# Fitting a nanobody to a DUF5615 domain

How does a binder cover a greasy patch without stranding the polar groups around it? On this DUF5615 domain-containing protein from Cytophagales, helical leucines, a methionine and a tryptophan lie among charged side chains and backbone groups that need partners if they are buried.

Target: MKILLDENVPKKLRFRLKSRLGVTEVQTVRDMGWTGRKNGELLGLLTLNGFNLLITIDKSLYKQQNLDNFSVTVVVLNVKTTRYEDIQPIFNQLFDTILSPPPGKVVILTPQ

Starting nanobody: QVQLVESGGGLVQAGGSLRLSCAASESSLSDYAVGWFRQAPGPEREFVATINWDGSKTYYRNSVKGRFTISRDNAKNTVYLQMNNMKPEDTAVYYCAAAMRKYRKSGGPTVYWGQGTQVTVSS

Predicted starting complex, target first:
Amino acid sequence: MKILLDENVPKKLRFRLKSRLGVTEVQTVRDMGWTGRKNGELLGLLTLNGFNLLITIDKSLYKQQNLDNFSVTVVVLNVKTTRYEDIQPIFNQLFDTILSPPPGKVVILTPQ
Amino acid sequence: QVQLVESGGGLVQAGGSLRLSCAASESSLSDYAVGWFRQAPGPEREFVATINWDGSKTYYRNSVKGRFTISRDNAKNTVYLQMNNMKPEDTAVYYCAAAMRKYRKSGGPTVYWGQGTQVTVSS
Repeated sequence: MKILLDENVPKKLRFRLKSRLGVTEVQTVRDMGWTGRKNGELLGLLTLNGFNLLITIDKSLYKQQNLDNFSVTVVVLNVKTTRYEDIQPIFNQLFDTILSPPPGKVVILTPQ
Repeated sequence: QVQLVESGGGLVQAGGSLRLSCAASESSLSDYAVGWFRQAPGPEREFVATINWDGSKTYYRNSVKGRFTISRDNAKNTVYLQMNNMKPEDTAVYYCAAAMRKYRKSGGPTVYWGQGTQVTVSS
């Protein structure tokens, strides 16, 4: 599985994801040179480059996209801030999603 | 390092067909996934179709499934988009894009783009 981290996702998350079974590559939008690319173009670039999953904190962007046109899973981290510490409570939910990501769907993960 | 040239665009009546070509003139496409994107008047370029380096996997925007077919001919170093049963909403500038099958530590771009070719579907 290849995972892309959107611009607002902390890079530290890469290390937790790379240790998970089935994860072969984790890149950021910045590492790919895709800073500022959004919505359907970004999702198309993920598809072209063989990414399976996009992780983002931005809840507003996915509401404007018809994900039926893509095979990727968009995971939205519904957290208070972009700080890594605010993402830690949802790691188990995130890791469960990575084991069986629903193609062409949005998965919203919210801390309990 | 990869230079892409699109051709085959033009004006077509609704219900008609066009075939777009994407040729590389400087480098082989055999290690590249290739895709078609389009930009209508509006803010963003949208995905249309992709084909992986060996042609074994294709993906289509849902609105073009069954009407458009992406294919590759490695002997001609060319990727095609056959567009059938065209609709006015298919009107756009179509861009070819190429990505190496696996991102590596190279300093070059991760995606190479062509110049675009205009497709206009009249009602």

Residues are numbered sequentially along each chain, not by an antibody scheme. All structures and binding outcomes here are computed, not measured. Each variant changes the nanobody and is compared with the best design so far.

## A97L

A97, at the base of CDR3, grazes target L48. Binding-wise, do we keep A97L or toss it?

Prediction: Toss; binding worsens sharply.

The variant has no reliable docked position. Leucine could add hydrophobic contact, but there may be no room for it here.

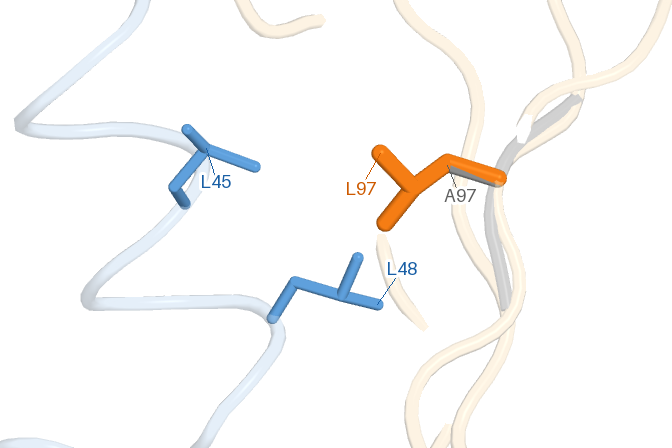
A97L laid onto the earlier pose near target L45 and L48, with the old side chain gray, the new one orange and target residues blue. In every panel, a dashed line is a polar contact in that particular model; the text goes by what most predictions agree on, which may be fewer bonds.

## G35V

G35 in CDR1 also brushes target L48. What verdict would you give G35V?

Prediction: Unfavourable; binding drops steeply.

No convincing complex emerges. Glycine has no side chain, which may be what lets the target helix sit close.

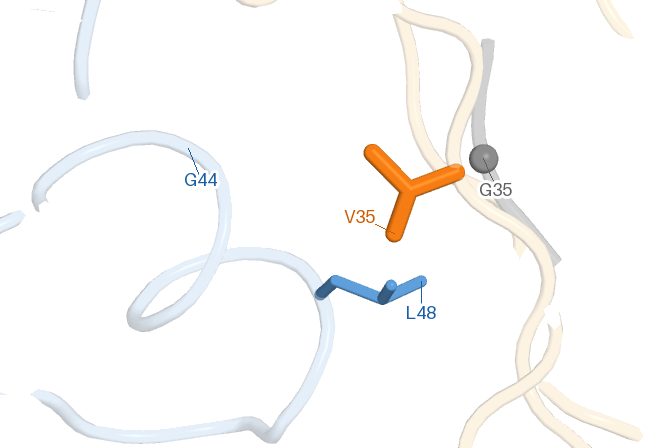
G35V laid onto the earlier pose near target G44 and L48.

## G35R

The same glycine beside target L48 becomes a long, flexible arginine. Does G35R make a weaker binder?

Prediction: Yes, much weaker.

The docking is again uncertain. Arginine probably crowds the helix, and its charge is a poor partner for leucine.

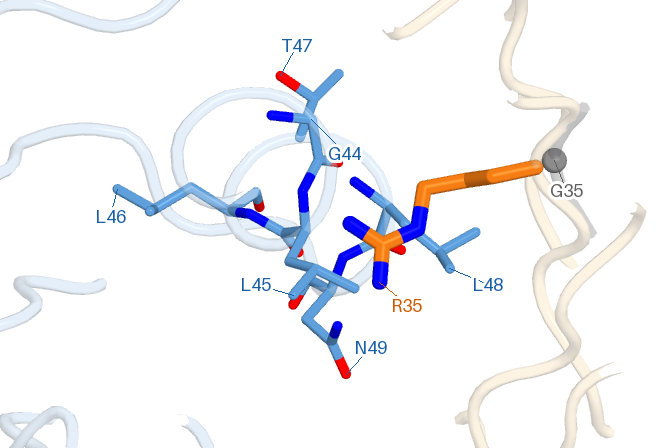
G35R laid onto the earlier pose beside target residues G44 through N49.

## A99L and Y103S

In CDR3, A99 rests on target L48, while Y103 lies against target Q27 and M32 and hydrogen-bonds to the backbone of D31. Does A99L with Y103S favour binding or disfavour it?

Prediction: Disfavours it.

L99 reaches target L48 and N49, but S103 makes no lasting contact, and binder T110 lets go of target M32 and W34. The loop seems to shift, and either change could be responsible.

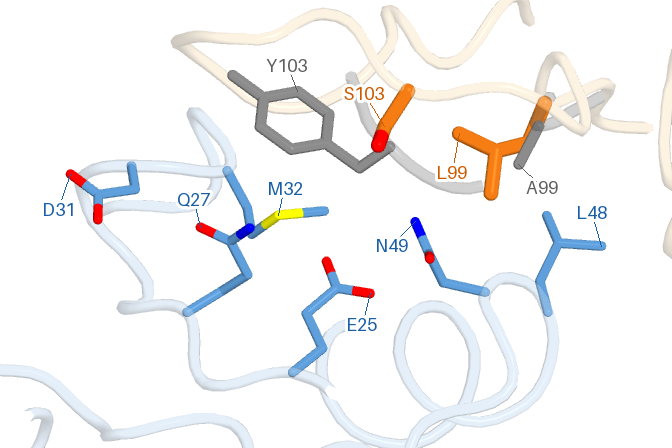
A99L and Y103S with target E25, Q27, D31, M32, L48 and N49.

## T50W and A99W

T50 in CDR2 and A99 both press against target L48. Would you rate T50W with A99W positive, negative or null for affinity?

Prediction: Strongly negative, most likely.

The model cannot place this binder with confidence. Two tryptophans may overfill the space around L48, though neither is tried alone.

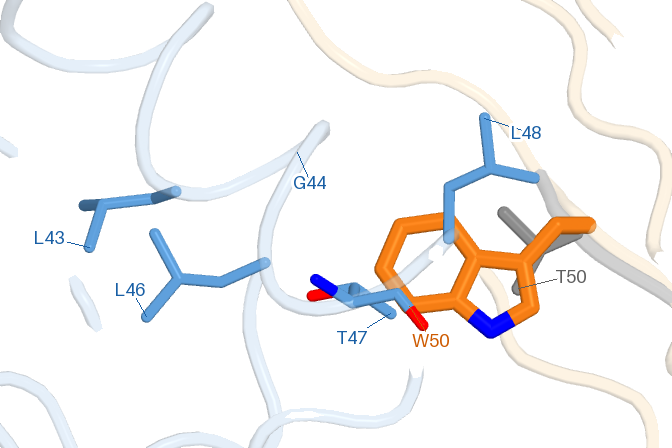
T50W laid onto the earlier pose near target L43, G44, L46, T47 and L48.

## G35P and A97V

G35 and A97 each touch target L48 lightly. Is G35P with A97V enhancing, neutral or detrimental?

Prediction: Highly detrimental.

No dependable pose appears. Both changes add bulk, and proline removes a backbone hydrogen-bond donor, so crowding or a disturbed fold could explain it.

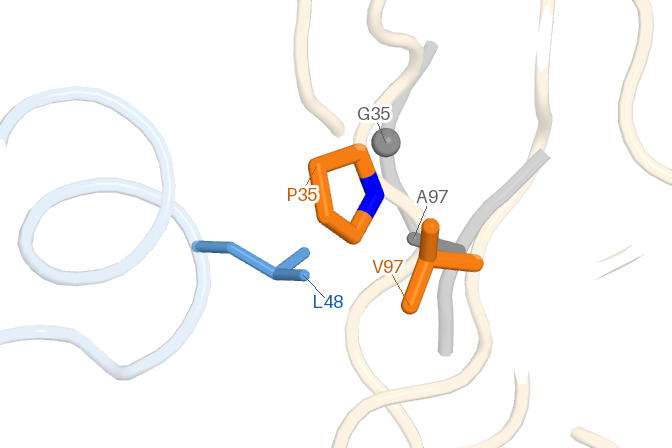
G35P and A97V laid onto the earlier pose near target L48.

## V111L

V111 in CDR3 sits against target L45 and L48. Keep V111L or toss it?

Prediction: Toss; binding gets far worse.

The binding orientation becomes uncertain. Both residues are hydrophobic, so shape is the likely issue: leucine reaches farther and branches in a different place.

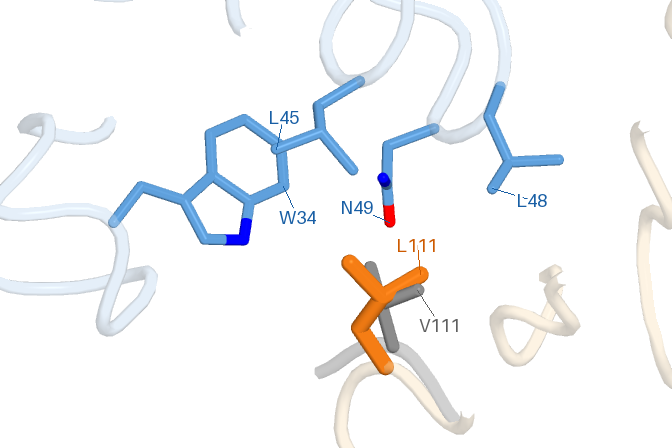
V111L laid onto the earlier pose near target W34, L45, L48 and N49.

## T110F

T110 in CDR3 leans on target M32 and hydrogen-bonds to its backbone and to target W34. What is your verdict on T110F?

Prediction: Unfavourable; binding falls a long way.

No trustworthy complex forms. Phenylalanine replaces a hydroxyl with a large ring, probably sacrificing both hydrogen bonding and fit.

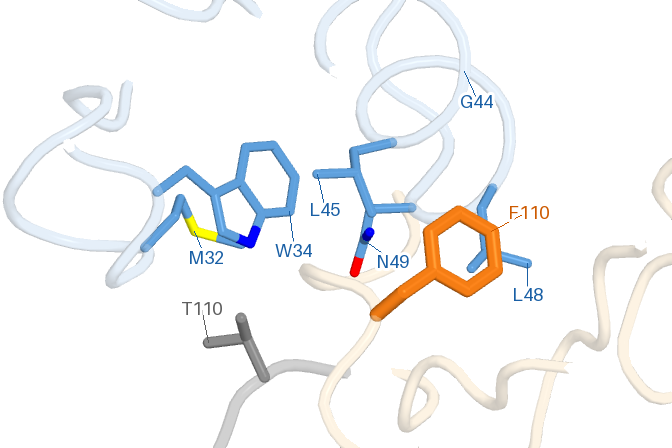
T110F laid onto the earlier pose near target M32, W34, G44, L45, L48 and N49.

## S106P

S106 in CDR3 has no stable contact with the target. Does S106P weaken the binder?

Prediction: Not weaker; stronger, in fact.

P106 only brushes target D31, and binder Y103 loses its hydrogen bond to that residue's backbone. These contacts do not explain the gain, but proline may stiffen the loop in a useful shape. S106P carries forward.

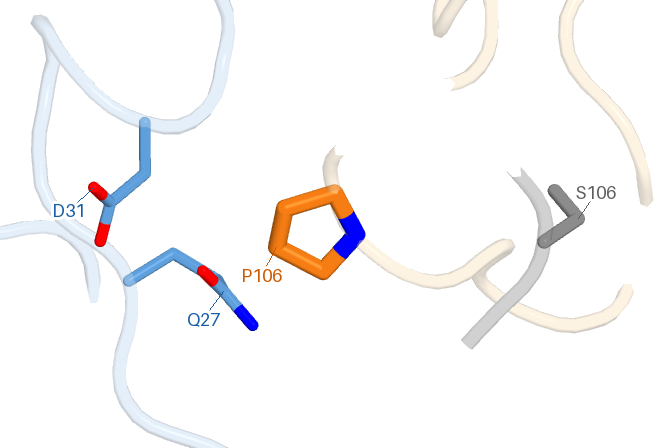
S106P near target Q27 and D31, with the old binder laid onto the new pose.

## T110E

T110 hydrogen-bonds to target W34 and the M32 backbone. Does T110E favour binding or disfavour it?

Prediction: Disfavours it.

E110 keeps no regular contact with the target. Glutamate is polar but longer and charged, and it normally cannot donate a hydrogen bond as a hydroxyl does. The change is dropped.

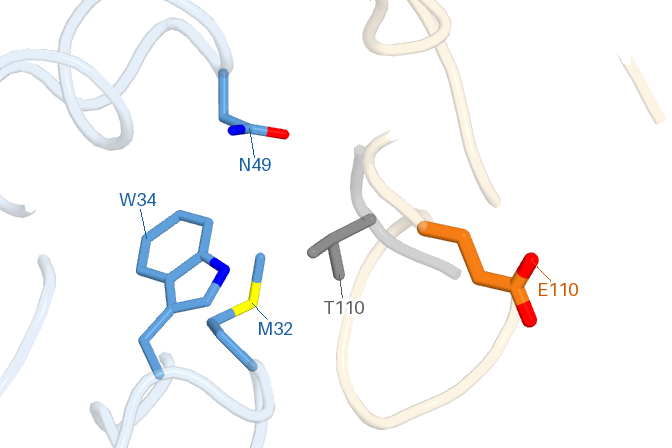
T110E with target M32, W34 and N49.

## W53E

W53 in CDR2 makes no persistent target contact. Is W53E positive, negative or null for affinity?

Prediction: Positive, most likely.

E53 also stays clear of the target, but binder R101 now hydrogen-bonds to the target backbone at T47 and L48 and rests on N49. The effect looks indirect, perhaps through a repositioned CDR3. W53E joins S106P.

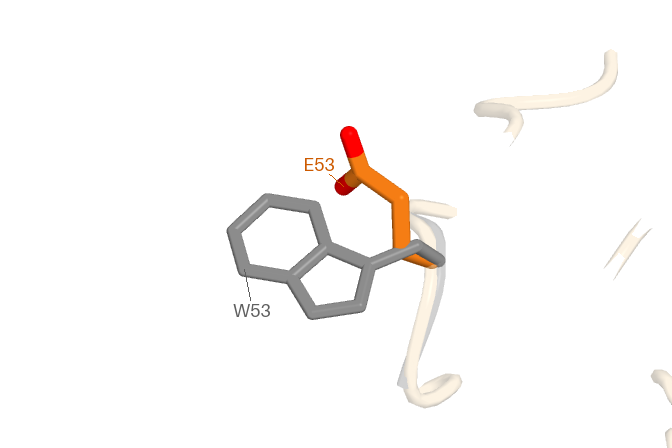
W53E, with no target residue close enough to draw.

## K57S and T110S

K57 in CDR2 has no consistent target partner, while T110 holds target M32 and W34. How would you classify the effect of K57S with T110S on affinity?

Prediction: Enhancing.

S57 remains out of contact. S110 preserves the hydrogen bonds and now lies against W34 as well as M32. A smaller side chain that keeps the hydroxyl may fit better, although K57S could also contribute. Both carry forward.

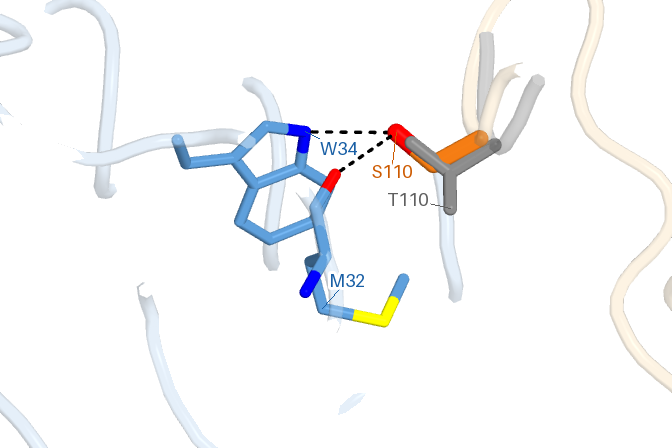
T110S with target M32 and W34.

## Y59N

In the best design so far, CDR2's Y59 lies across target T47, N69, F70 and S71, hydrogen-bonding to K105 and the backbone of D68 and F70. Keep Y59N or toss it?

Prediction: Toss; binding worsens.

Of those partners, N59 retains only T47. Asparagine can hydrogen-bond, but it seems to lack tyrosine's reach and broad face.

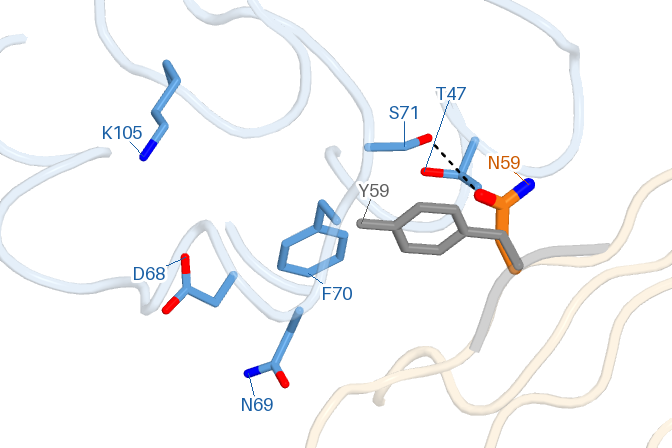
Y59N with target T47, D68, N69, F70, S71 and K105.

## A33V and T50R

A33 in CDR1 skims target L48, and T50 now only skims target T47 and L48. What verdict does A33V with T50R earn?

Prediction: Unfavourable; binding goes down sharply.

V33 presses on L48 and R50 makes only glancing contacts, while binder R101 loses its hydrogen bonds to the T47 and L48 backbone. Bulk from either change may displace the helix, so the pair is dropped.

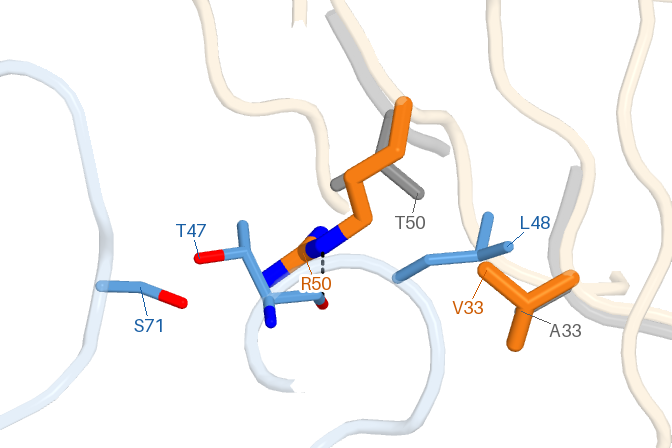
A33V and T50R with target T47, L48 and S71.

## G35T

G35 still just touches target L48. Does G35T make a weaker binder?

Prediction: Yes, far weaker.

T35 sits more firmly on L48, but binder Y59 loses target T47 and K105, and binder S110 no longer rests against target M32. As with the other replacements for G35, added bulk probably disturbs the overall fit.

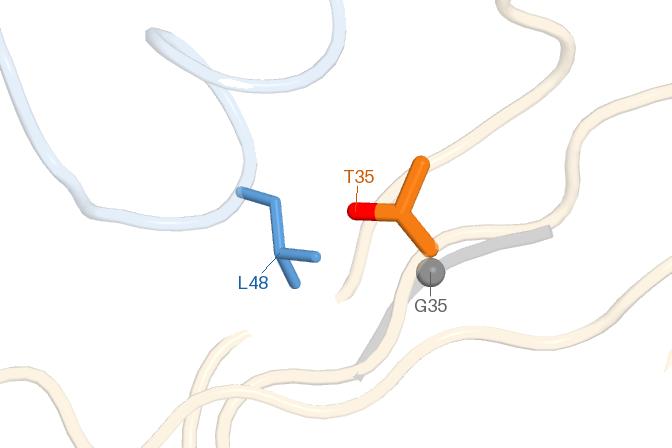
G35T beside target L48.

## M100N

M100 in CDR3 has no sustained contact with the target. Does M100N favour binding or disfavour it?

Prediction: Disfavours it.

N100 has none either. However, binder R104 approaches the like charge of target K2, binder F47 loses target T47, and binder Y59 loses target D68 and N69. Methionine may support the loop's shape, so it stays.

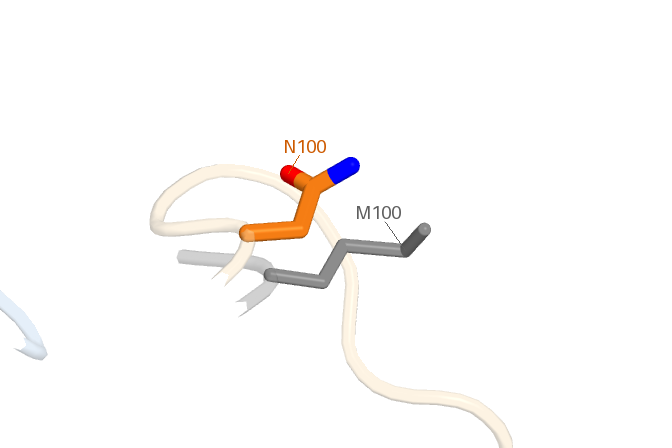
M100N, with no target residue near enough to draw.

## Y59L and R104S

Y59 spans target T47, D68 through S71, and K105, while R104 in CDR3 rests on target M32. Is Y59L with R104S positive, negative or null for affinity?

Prediction: Strongly negative, most likely.

L59 keeps only F70, and S104 merely grazes target E25 and Q27. Losing tyrosine's ring and hydroxyl probably hurts, as Y59N suggests, but the share due to R104S is unknown. Neither is kept.

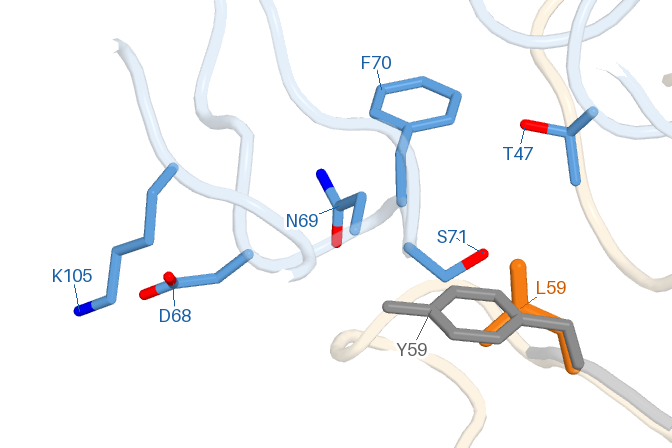
Y59L with target T47, D68, N69, F70, S71 and K105.

## The resulting design

The best design overall carries W53E, K57S, S106P and T110S. It has a confidently modelled interface and is predicted to bind far better than the starting nanobody.

Final sequence: QVQLVESGGGLVQAGGSLRLSCAASESSLSDYAVGWFRQAPGPEREFVATINEDGSSTYYRNSVKGRFTISRDNAKNTVYLQMNNMKPEDTAVYYCAAAMRKYRKPGGPSVYWGQGTQVTVSS

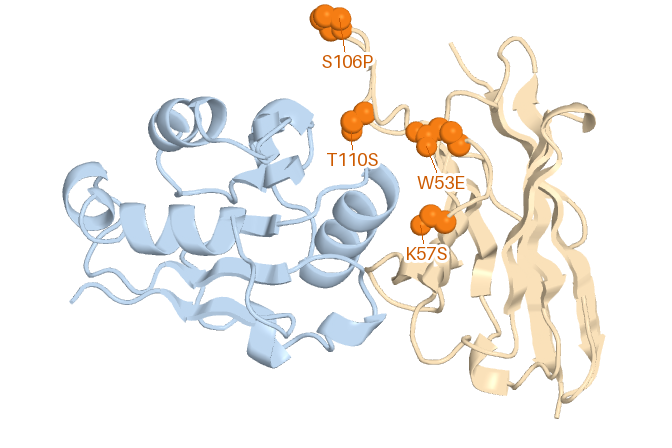
The final complex, with the target pale blue, the binder pale orange and the changed side chains as orange spheres.

## What this target wants

The predictions favour a close, uncrowded fit over the target helix bearing G44, L45, T47 and L48. Binder F37, F47, A99, V111 and W113 supply the hydrophobic surface. Around L48, they favour keeping G35, A97 and V111 as they are, and every variant that enlarges binder position 33, 50 or 99 also fares worse, though always alongside another change.

At the rim, the modelled interface relies on well-placed polar groups. Binder position 59 suits tyrosine, with both its ring and its hydroxyl. Position 110 suits a small hydroxyl side chain facing target M32 and W34, rather than phenylalanine or glutamate. Binder R101 hydrogen-bonds to the target backbone at T47 and L48, and binder E44 does so at G40 and E41.

Away from the main contacts, the predictions favour P106, E53 and M100 in the binder, possibly for their effects on loop shape. Above all, they argue against adding bulk around target L48 at the expense of the surrounding hydrogen bonds.